Student: The surface this minibinder covers combines strands and loops, with several arginines among aromatic side chains and prolines. It belongs to a putative head-tail adaptor from Rhodobacterales.

The target sequence is: MRTPRLSRRLRLEAPIHAPDGSGGFTKGWFELGALWAEVAPAGPRLAAQPGAIETKLPLKVTVRAAPYGSPSRPEPGQRFRDGARVFPIASVADDAAGRFLLCLAHEEAAL

The 85-residue starting binder is: SSTVTVRKKINIPEEEWGMAQLDVFDAVEEEYPDAEIDIIAEEKDGIFFVIANVTLDTDDKELMEKVEERVREIVEELVEKEENQ

Here is the predicted structure of the unmutated complex.
Amino acid sequence: MRTPRLSRRLRLEAPIHAPDGSGGFTKGWFELGALWAEVAPAGPRLAAQPGAIETKLPLKVTVRAAPYGSPSRPEPGQRFRDGARVFPIASVADDAAGRFLLCLAHEEAAL
Amino acid sequence: SSTVTVRKKINIPEEEWGMAQLDVFDAVEEEYPDAEIDIIAEEKDGIFFVIANVTLDTDDKELMEKVEERVREIVEELVEKEENQ
Repeated sequence: MRTPRLSRRLRLEAPIHAPDGSGGFTKGWFELGALWAEVAPAGPRLAAQPGAIETKLPLKVTVRAAPYGSPSRPEPGQRFRDGARVFPIASVADDAAGRFLLCLAHEEAAL
Repeated sequence: SSTVTVRKKINIPEEEWGMAQLDVFDAVEEEYPDAEIDIIAEEKDGIFFVIANVTLDTDDKELMEKVEERVREIVEELVEKEENQ
């Protein structure tokens, strides 16, 4: 893998789930730290189920590898943040040499 | 195993921070290929710091003192070039 250009600063956030007393959960986000990344469009997106339209913009987010448990290691279910823009993380894989993490993400549509 | 920790203020342009941290990682890995290296960016009071944690499977204290000194030199050359406001 060629060396990525890690020039874009992103915030890494983990979900916070707490019971709300009615059988549901309160959802929020906790900032773990800052990461520098290369962000690029991912390859062709697979079509959604027939009759459904997804507004996801698929992205490949590359960061430097970090040990498990490090606040610098993204995990599925976390998200990247750039100001008001958020990018939920679907998957994380090491590159062949174990020097980088390849994150598949998308930009979440505004409500 | 033994871990040294180097913490330094980041004093280079923000757009260079990601590549500088990678350069620190690569320089340390080249000198200590068996090390576990964890580079963390920390913000305290609006100021960013790099933290380099380098772990080797050894109990040799003299070696780890030299490792810490060398890691400090690498970090300072790459992230602590000049102070700006």

How do they meet?

Tutor: Mainly through the binder's first helix and second strand, which lie against the target's Trp36, Arg64 and nearby loops. All effects on binding here, like the structures, are computed predictions that only experiments could confirm. Each mutant is built on the best design so far, the incumbent, and compared with it.

Student: The binder's Gln21, in the first helix, rests against target Trp36. What does Q21M do?

Tutor: That mutant is far inferior by the score, and has no reliable predicted placement. Methionine is similar in length but lacks the amide, so polarity may matter here.

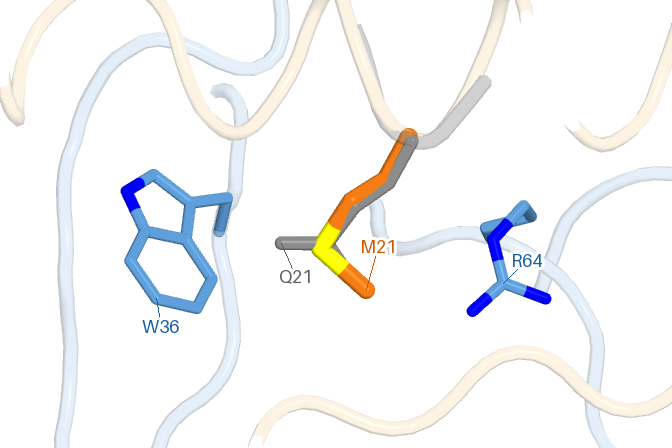
Q21M is overlaid on the earlier pose near target Trp36 and Arg64, with the old side chain gray, the new one orange and target residues blue. Only one of the repeated predictions is pictured each time, with dashes for its possible hydrogen bonds; the description keeps to bonds found in a majority of the models.

Student: Binder Glu43, in the second strand, forms a salt bridge with target Arg11 but sits near the target's like-charged Glu31. How about E43F?

Tutor: By the score it is greatly inferior. Its pose is uncertain, but losing an acid beside the target's arginines probably costs more than any relief from repulsion.

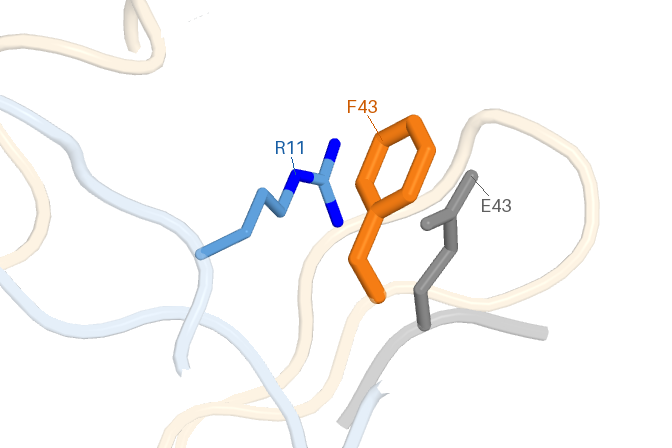
E43F is superimposed on the earlier pose beside target Arg11.

Student: In the first helix, the binder's Trp17 leans on target Trp36. What happens with W17M?

Tutor: It is far superior by the score and becomes the incumbent. Met17 still meets Trp36, while binder Glu14 gains packing against target Arg9 and Trp36, plus a backbone hydrogen bond with Trp36. Binder Ile39 stops packing against target Arg64. A slimmer, flexible side chain plausibly lets this end of the helix settle closer.

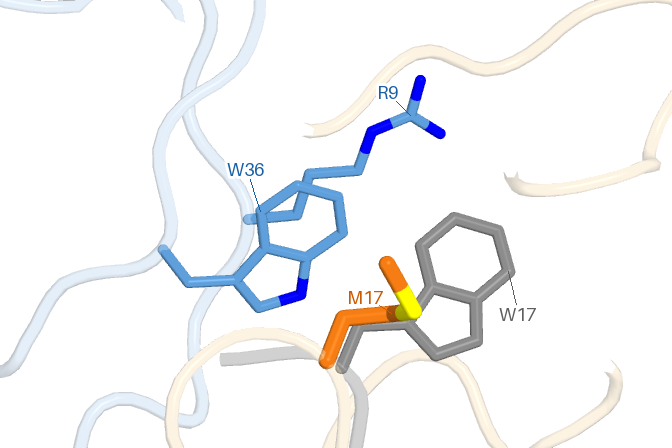
W17M is shown with target Arg9 and Trp36.

Student: And M17L, replacing that methionine against Trp36?

Tutor: This one is inferior by the score, and by a wide margin. Leu17 still touches Trp36 and the Ile39 contact returns, but Glu14 loses its packing against Arg9 and Trp36. Branching may prevent the close fit that methionine allows.

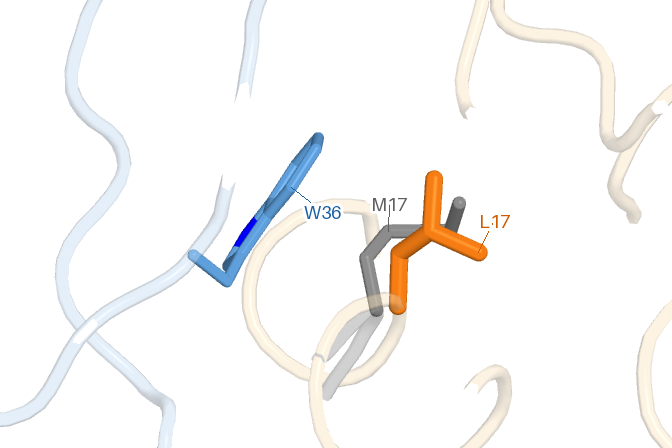
M17L appears beside target Trp36.

Student: Binder Glu15, on the same helix, only grazes target Leu6, Ser7 and Trp36. Does E15K matter?

Tutor: The two designs are about level by the score, so the incumbent stays. Lys15 grazes the same residues, suggesting that charge matters little at this peripheral position.

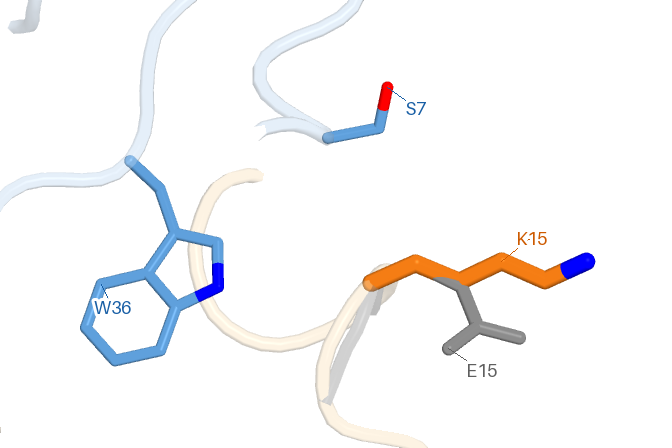
E15K is drawn with target Ser7 and Trp36.

Student: What about I37F, in the binder's second strand, where isoleucine just brushes target Pro67?

Tutor: The mutant is markedly inferior by the score. Phe37 makes equally little contact, so the interface offers no explanation. The ring might disturb the binder's own packing.

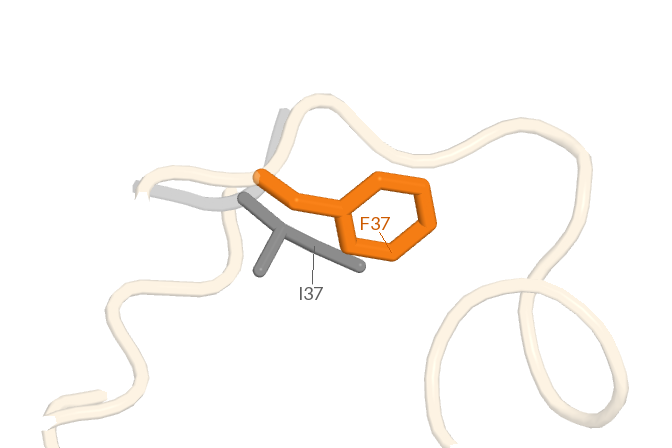
I37F is shown with no target residue near enough to draw.

Student: The binder's Leu22, in the first helix, nestles against target Arg64 and Phe100. How does L22W fare?

Tutor: It proves far inferior by the score, with no dependable pose. The space that holds leucine is probably too tight for an indole ring.

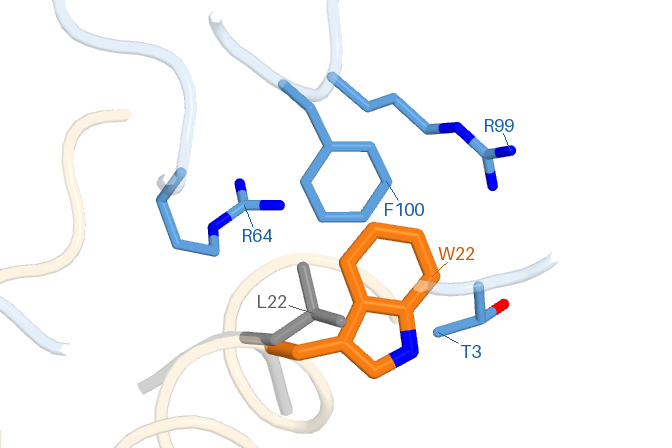
L22W appears among target Thr3, Arg64, Arg99 and Phe100.

Student: Glu82, in the binder's second helix, has no consistent contact with the target. What comes of E82W?

Tutor: It is superior by the score and is carried forward with Met17. Trp82 makes no consistent contact either, so the gain is unexplained by the interface. An effect within the binder is possible.

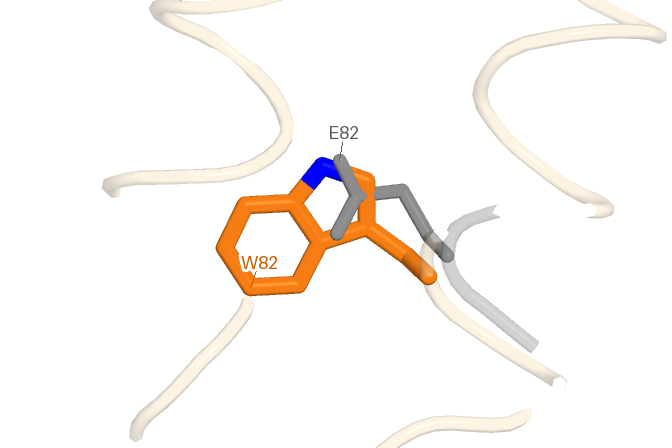
E82W is pictured without target residues, as none lies close enough.

Student: Binder Gly18, in the first helix, lightly touches target Leu6 and Trp36. What does G18R give?

Tutor: A much inferior mutant by the score, and one that cannot be placed with confidence. Having no side chain, glycine probably lets the helix approach closely where arginine would collide with the target.

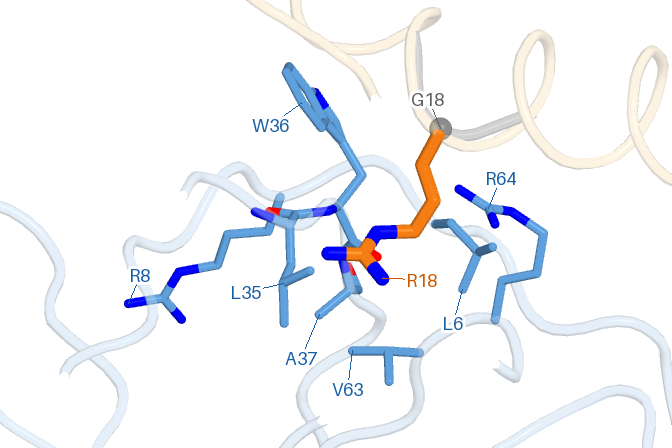
G18R is laid onto the earlier pose amid target Leu6, Arg8, Leu35, Trp36, Ala37, Val63 and Arg64.

Student: Back at the binder's Met17, against target Trp36, what about M17T?

Tutor: By the score, that is far inferior. Thr17 keeps contact with Trp36, but binder Gln21 loses a hydrogen bond it makes to target Arg64 in the incumbent. Taken with tryptophan and leucine, this suggests the position suits a long, unbranched side chain.

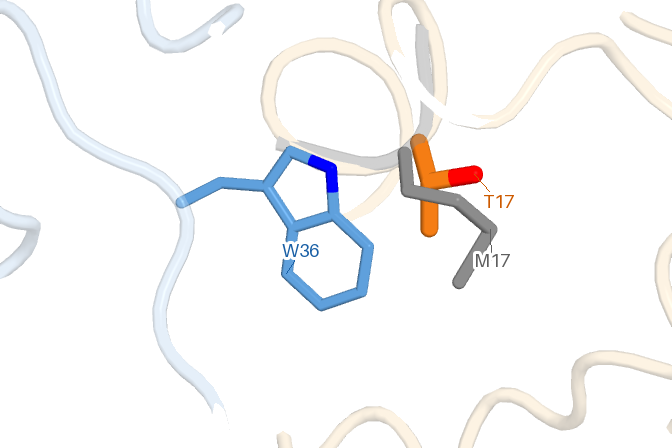
M17T is seen next to target Trp36.

Student: Binder Leu22 contacts target Arg64 and Phe100, and binder Glu43 now lies against target Arg9 in a salt bridge. What if L22F and E43K come together?

Tutor: The pair is heavily inferior by the score and yields no trustworthy pose. Phenylalanine may crowd its site, and lysine may repel Arg9, but their effects cannot be separated.

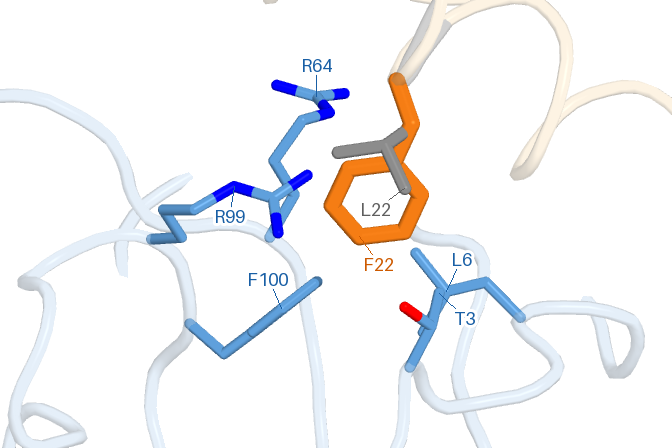
L22F is overlaid on the earlier pose with target Thr3, Leu6, Arg64, Arg99 and Phe100.

Student: And L22K alone, at that same contact with Arg64 and Phe100?

Tutor: It comes out far inferior by the score. Lys22 touches both and also target Thr3, while binder Glu29 and Asp26 gain salt bridges to target Arg99 and Arg64, respectively. Yet Arg64 loses its hydrogen bonds with binder Gln21 and the Ile39 backbone. A positive charge beside Arg64 seems to disrupt more than the new bridges repay.

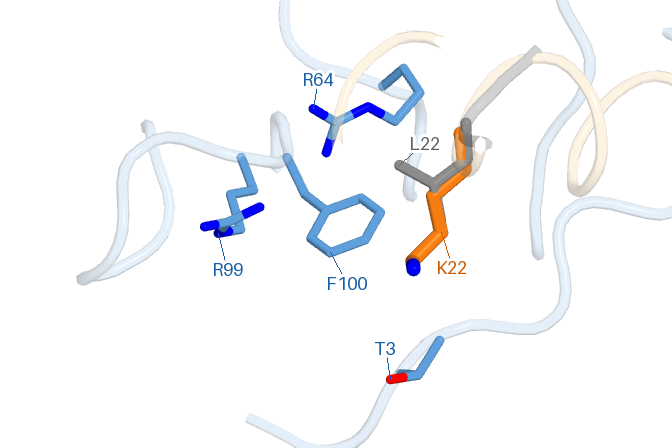
L22K is displayed with target Thr3, Arg64, Arg99 and Phe100.

Student: In the binder's first helix, Met19 lies against target Arg5 and Leu6, while Gln21 touches and hydrogen-bonds to target Arg64. What follows from M19L with Q21E?

Tutor: Together they are greatly inferior by the score. Leu19 only skims target Thr3, Pro4 and Leu6, and Glu21 stays against Arg64, now in a salt bridge. Lost packing at position 19 could be responsible, though neither substitution is isolated.

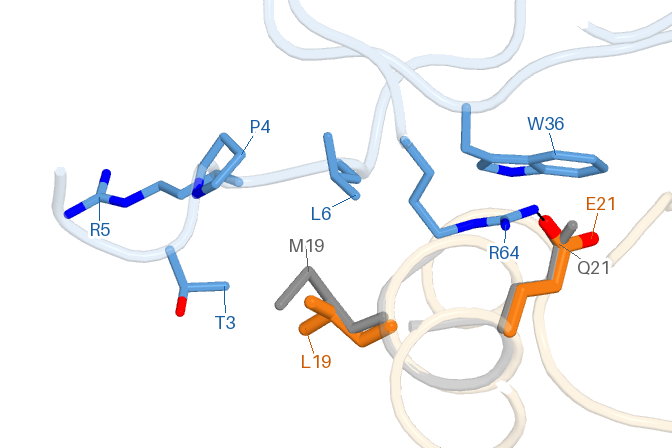
M19L and Q21E are shown with target Thr3, Pro4, Arg5, Leu6, Trp36 and Arg64.

Student: What about M19D, replacing the methionine that covers Arg5 and Leu6?

Tutor: The score puts it far below the incumbent. Asp19 forms a salt bridge with Arg5 and a hydrogen bond to the Leu6 backbone, but these apparently cannot replace methionine's nonpolar packing. Stripping water from a carboxylate is also costly.

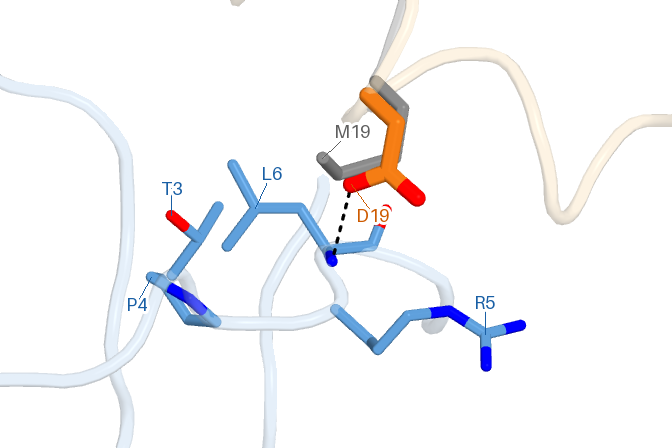
M19D appears with target Thr3, Pro4, Arg5 and Leu6.

Student: Binder Glu29, in the first helix, has no stable target contact, and Ile40, in the second strand, rests on target Pro71. How do E29R and I40N do together?

Tutor: This mutant is superior by the score and takes over as incumbent. Arg29 hydrogen-bonds to the backbone of target Ala97 and Gly98, and Asn40 to target Ser72. Binder Phe25 gains packing against target Arg99, as does Ile39 against Arg64, while Glu14 loses its packing against Trp36. Polar links to the two loops plausibly help, but neither substitution can take the credit alone.

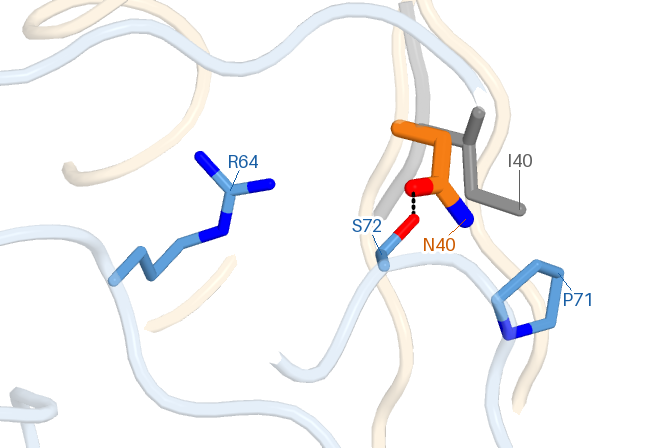
I40N is drawn with target Arg64, Pro71 and Ser72.

Student: The binder's Glu36, in the second strand, sits against target Pro67. What does E36R change?

Tutor: By the score it is essentially equivalent, and Glu36 stays. Arg36 also rests on Pro67, so the contact probably depends on the side chain's carbon stem more than its charge.

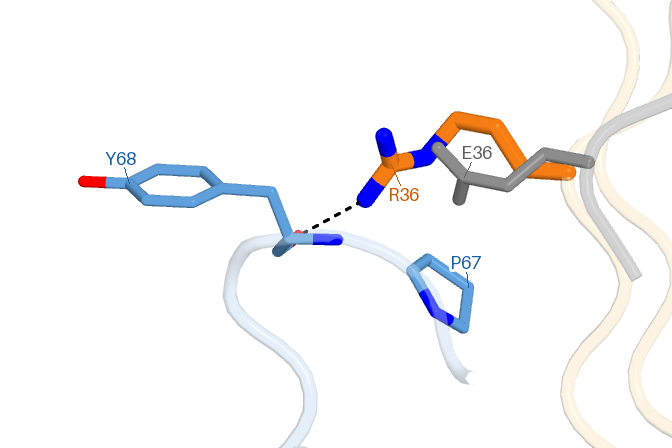
E36R is pictured beside target Pro67 and Tyr68.

Student: Binder Glu15 now brushes target Leu6 and Ser7, and Met19 still covers Arg5 and Leu6. What about E15R with M19R?

Tutor: That combination is far inferior by the score. Neither arginine holds a steady contact, the binder shifts, and its Gln21, Leu22 and Phe25 lose their packing against target Arg64. Since lysine is tolerated at position 15, M19R is the likelier cause, though that is an inference.

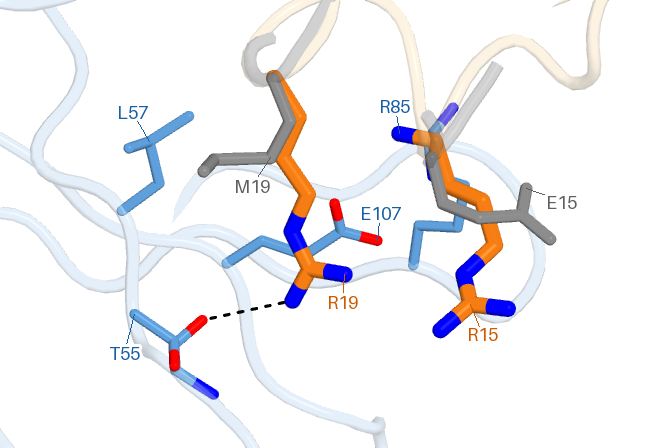
M19R and E15R are shown with the old binder laid onto the new pose, near target Thr55, Leu57, Arg85 and Glu107.

Student: Which design is best overall?

Tutor: The one carrying W17M, E29R, I40N and E82W. It is far superior to the start by the score, and its interface is predicted with confidence.

Its sequence is: SSTVTVRKKINIPEEEMGMAQLDVFDAVREEYPDAEIDINAEEKDGIFFVIANVTLDTDDKELMEKVEERVREIVEELVEKWENQ

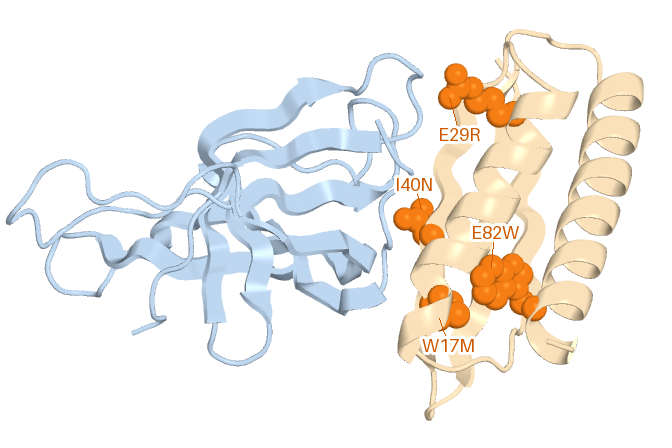
The whole final complex has the target in pale blue and the binder in pale orange, with side chains that differ from the start as orange spheres.

Student: So what does this target want from a binder?

Tutor: The predictions favor a closely fitting helix: flexible Met17 against target Trp36, tiny Gly18 beside it, Met19 across target Arg5 and Leu6, and medium-sized, nonpolar Leu22 against target Arg64 and Phe100. Arg64 also takes hydrogen bonds from the binder's Gln21 and Ile39 backbone. Binder Phe25, Ala41 and Phe48 add nonpolar packing, though no mutant tests them.

Around that core, they favor acids at binder positions 14, 26 and 43, facing target Arg9 and Arg99, and the pair of Arg29 and Asn40 hydrogen-bonding to the loops. Binder positions 15 and 36 tolerate charge reversal, and Trp82 helps for unclear reasons.

They disfavor bulk at binder positions 17, 18, 22 and 37, branching at 17, charge at 19 or 22, and nonpolar replacements for Gln21 or Glu43. Even on this arginine-rich surface, an added salt bridge is not predicted to make up for disturbing the central fit.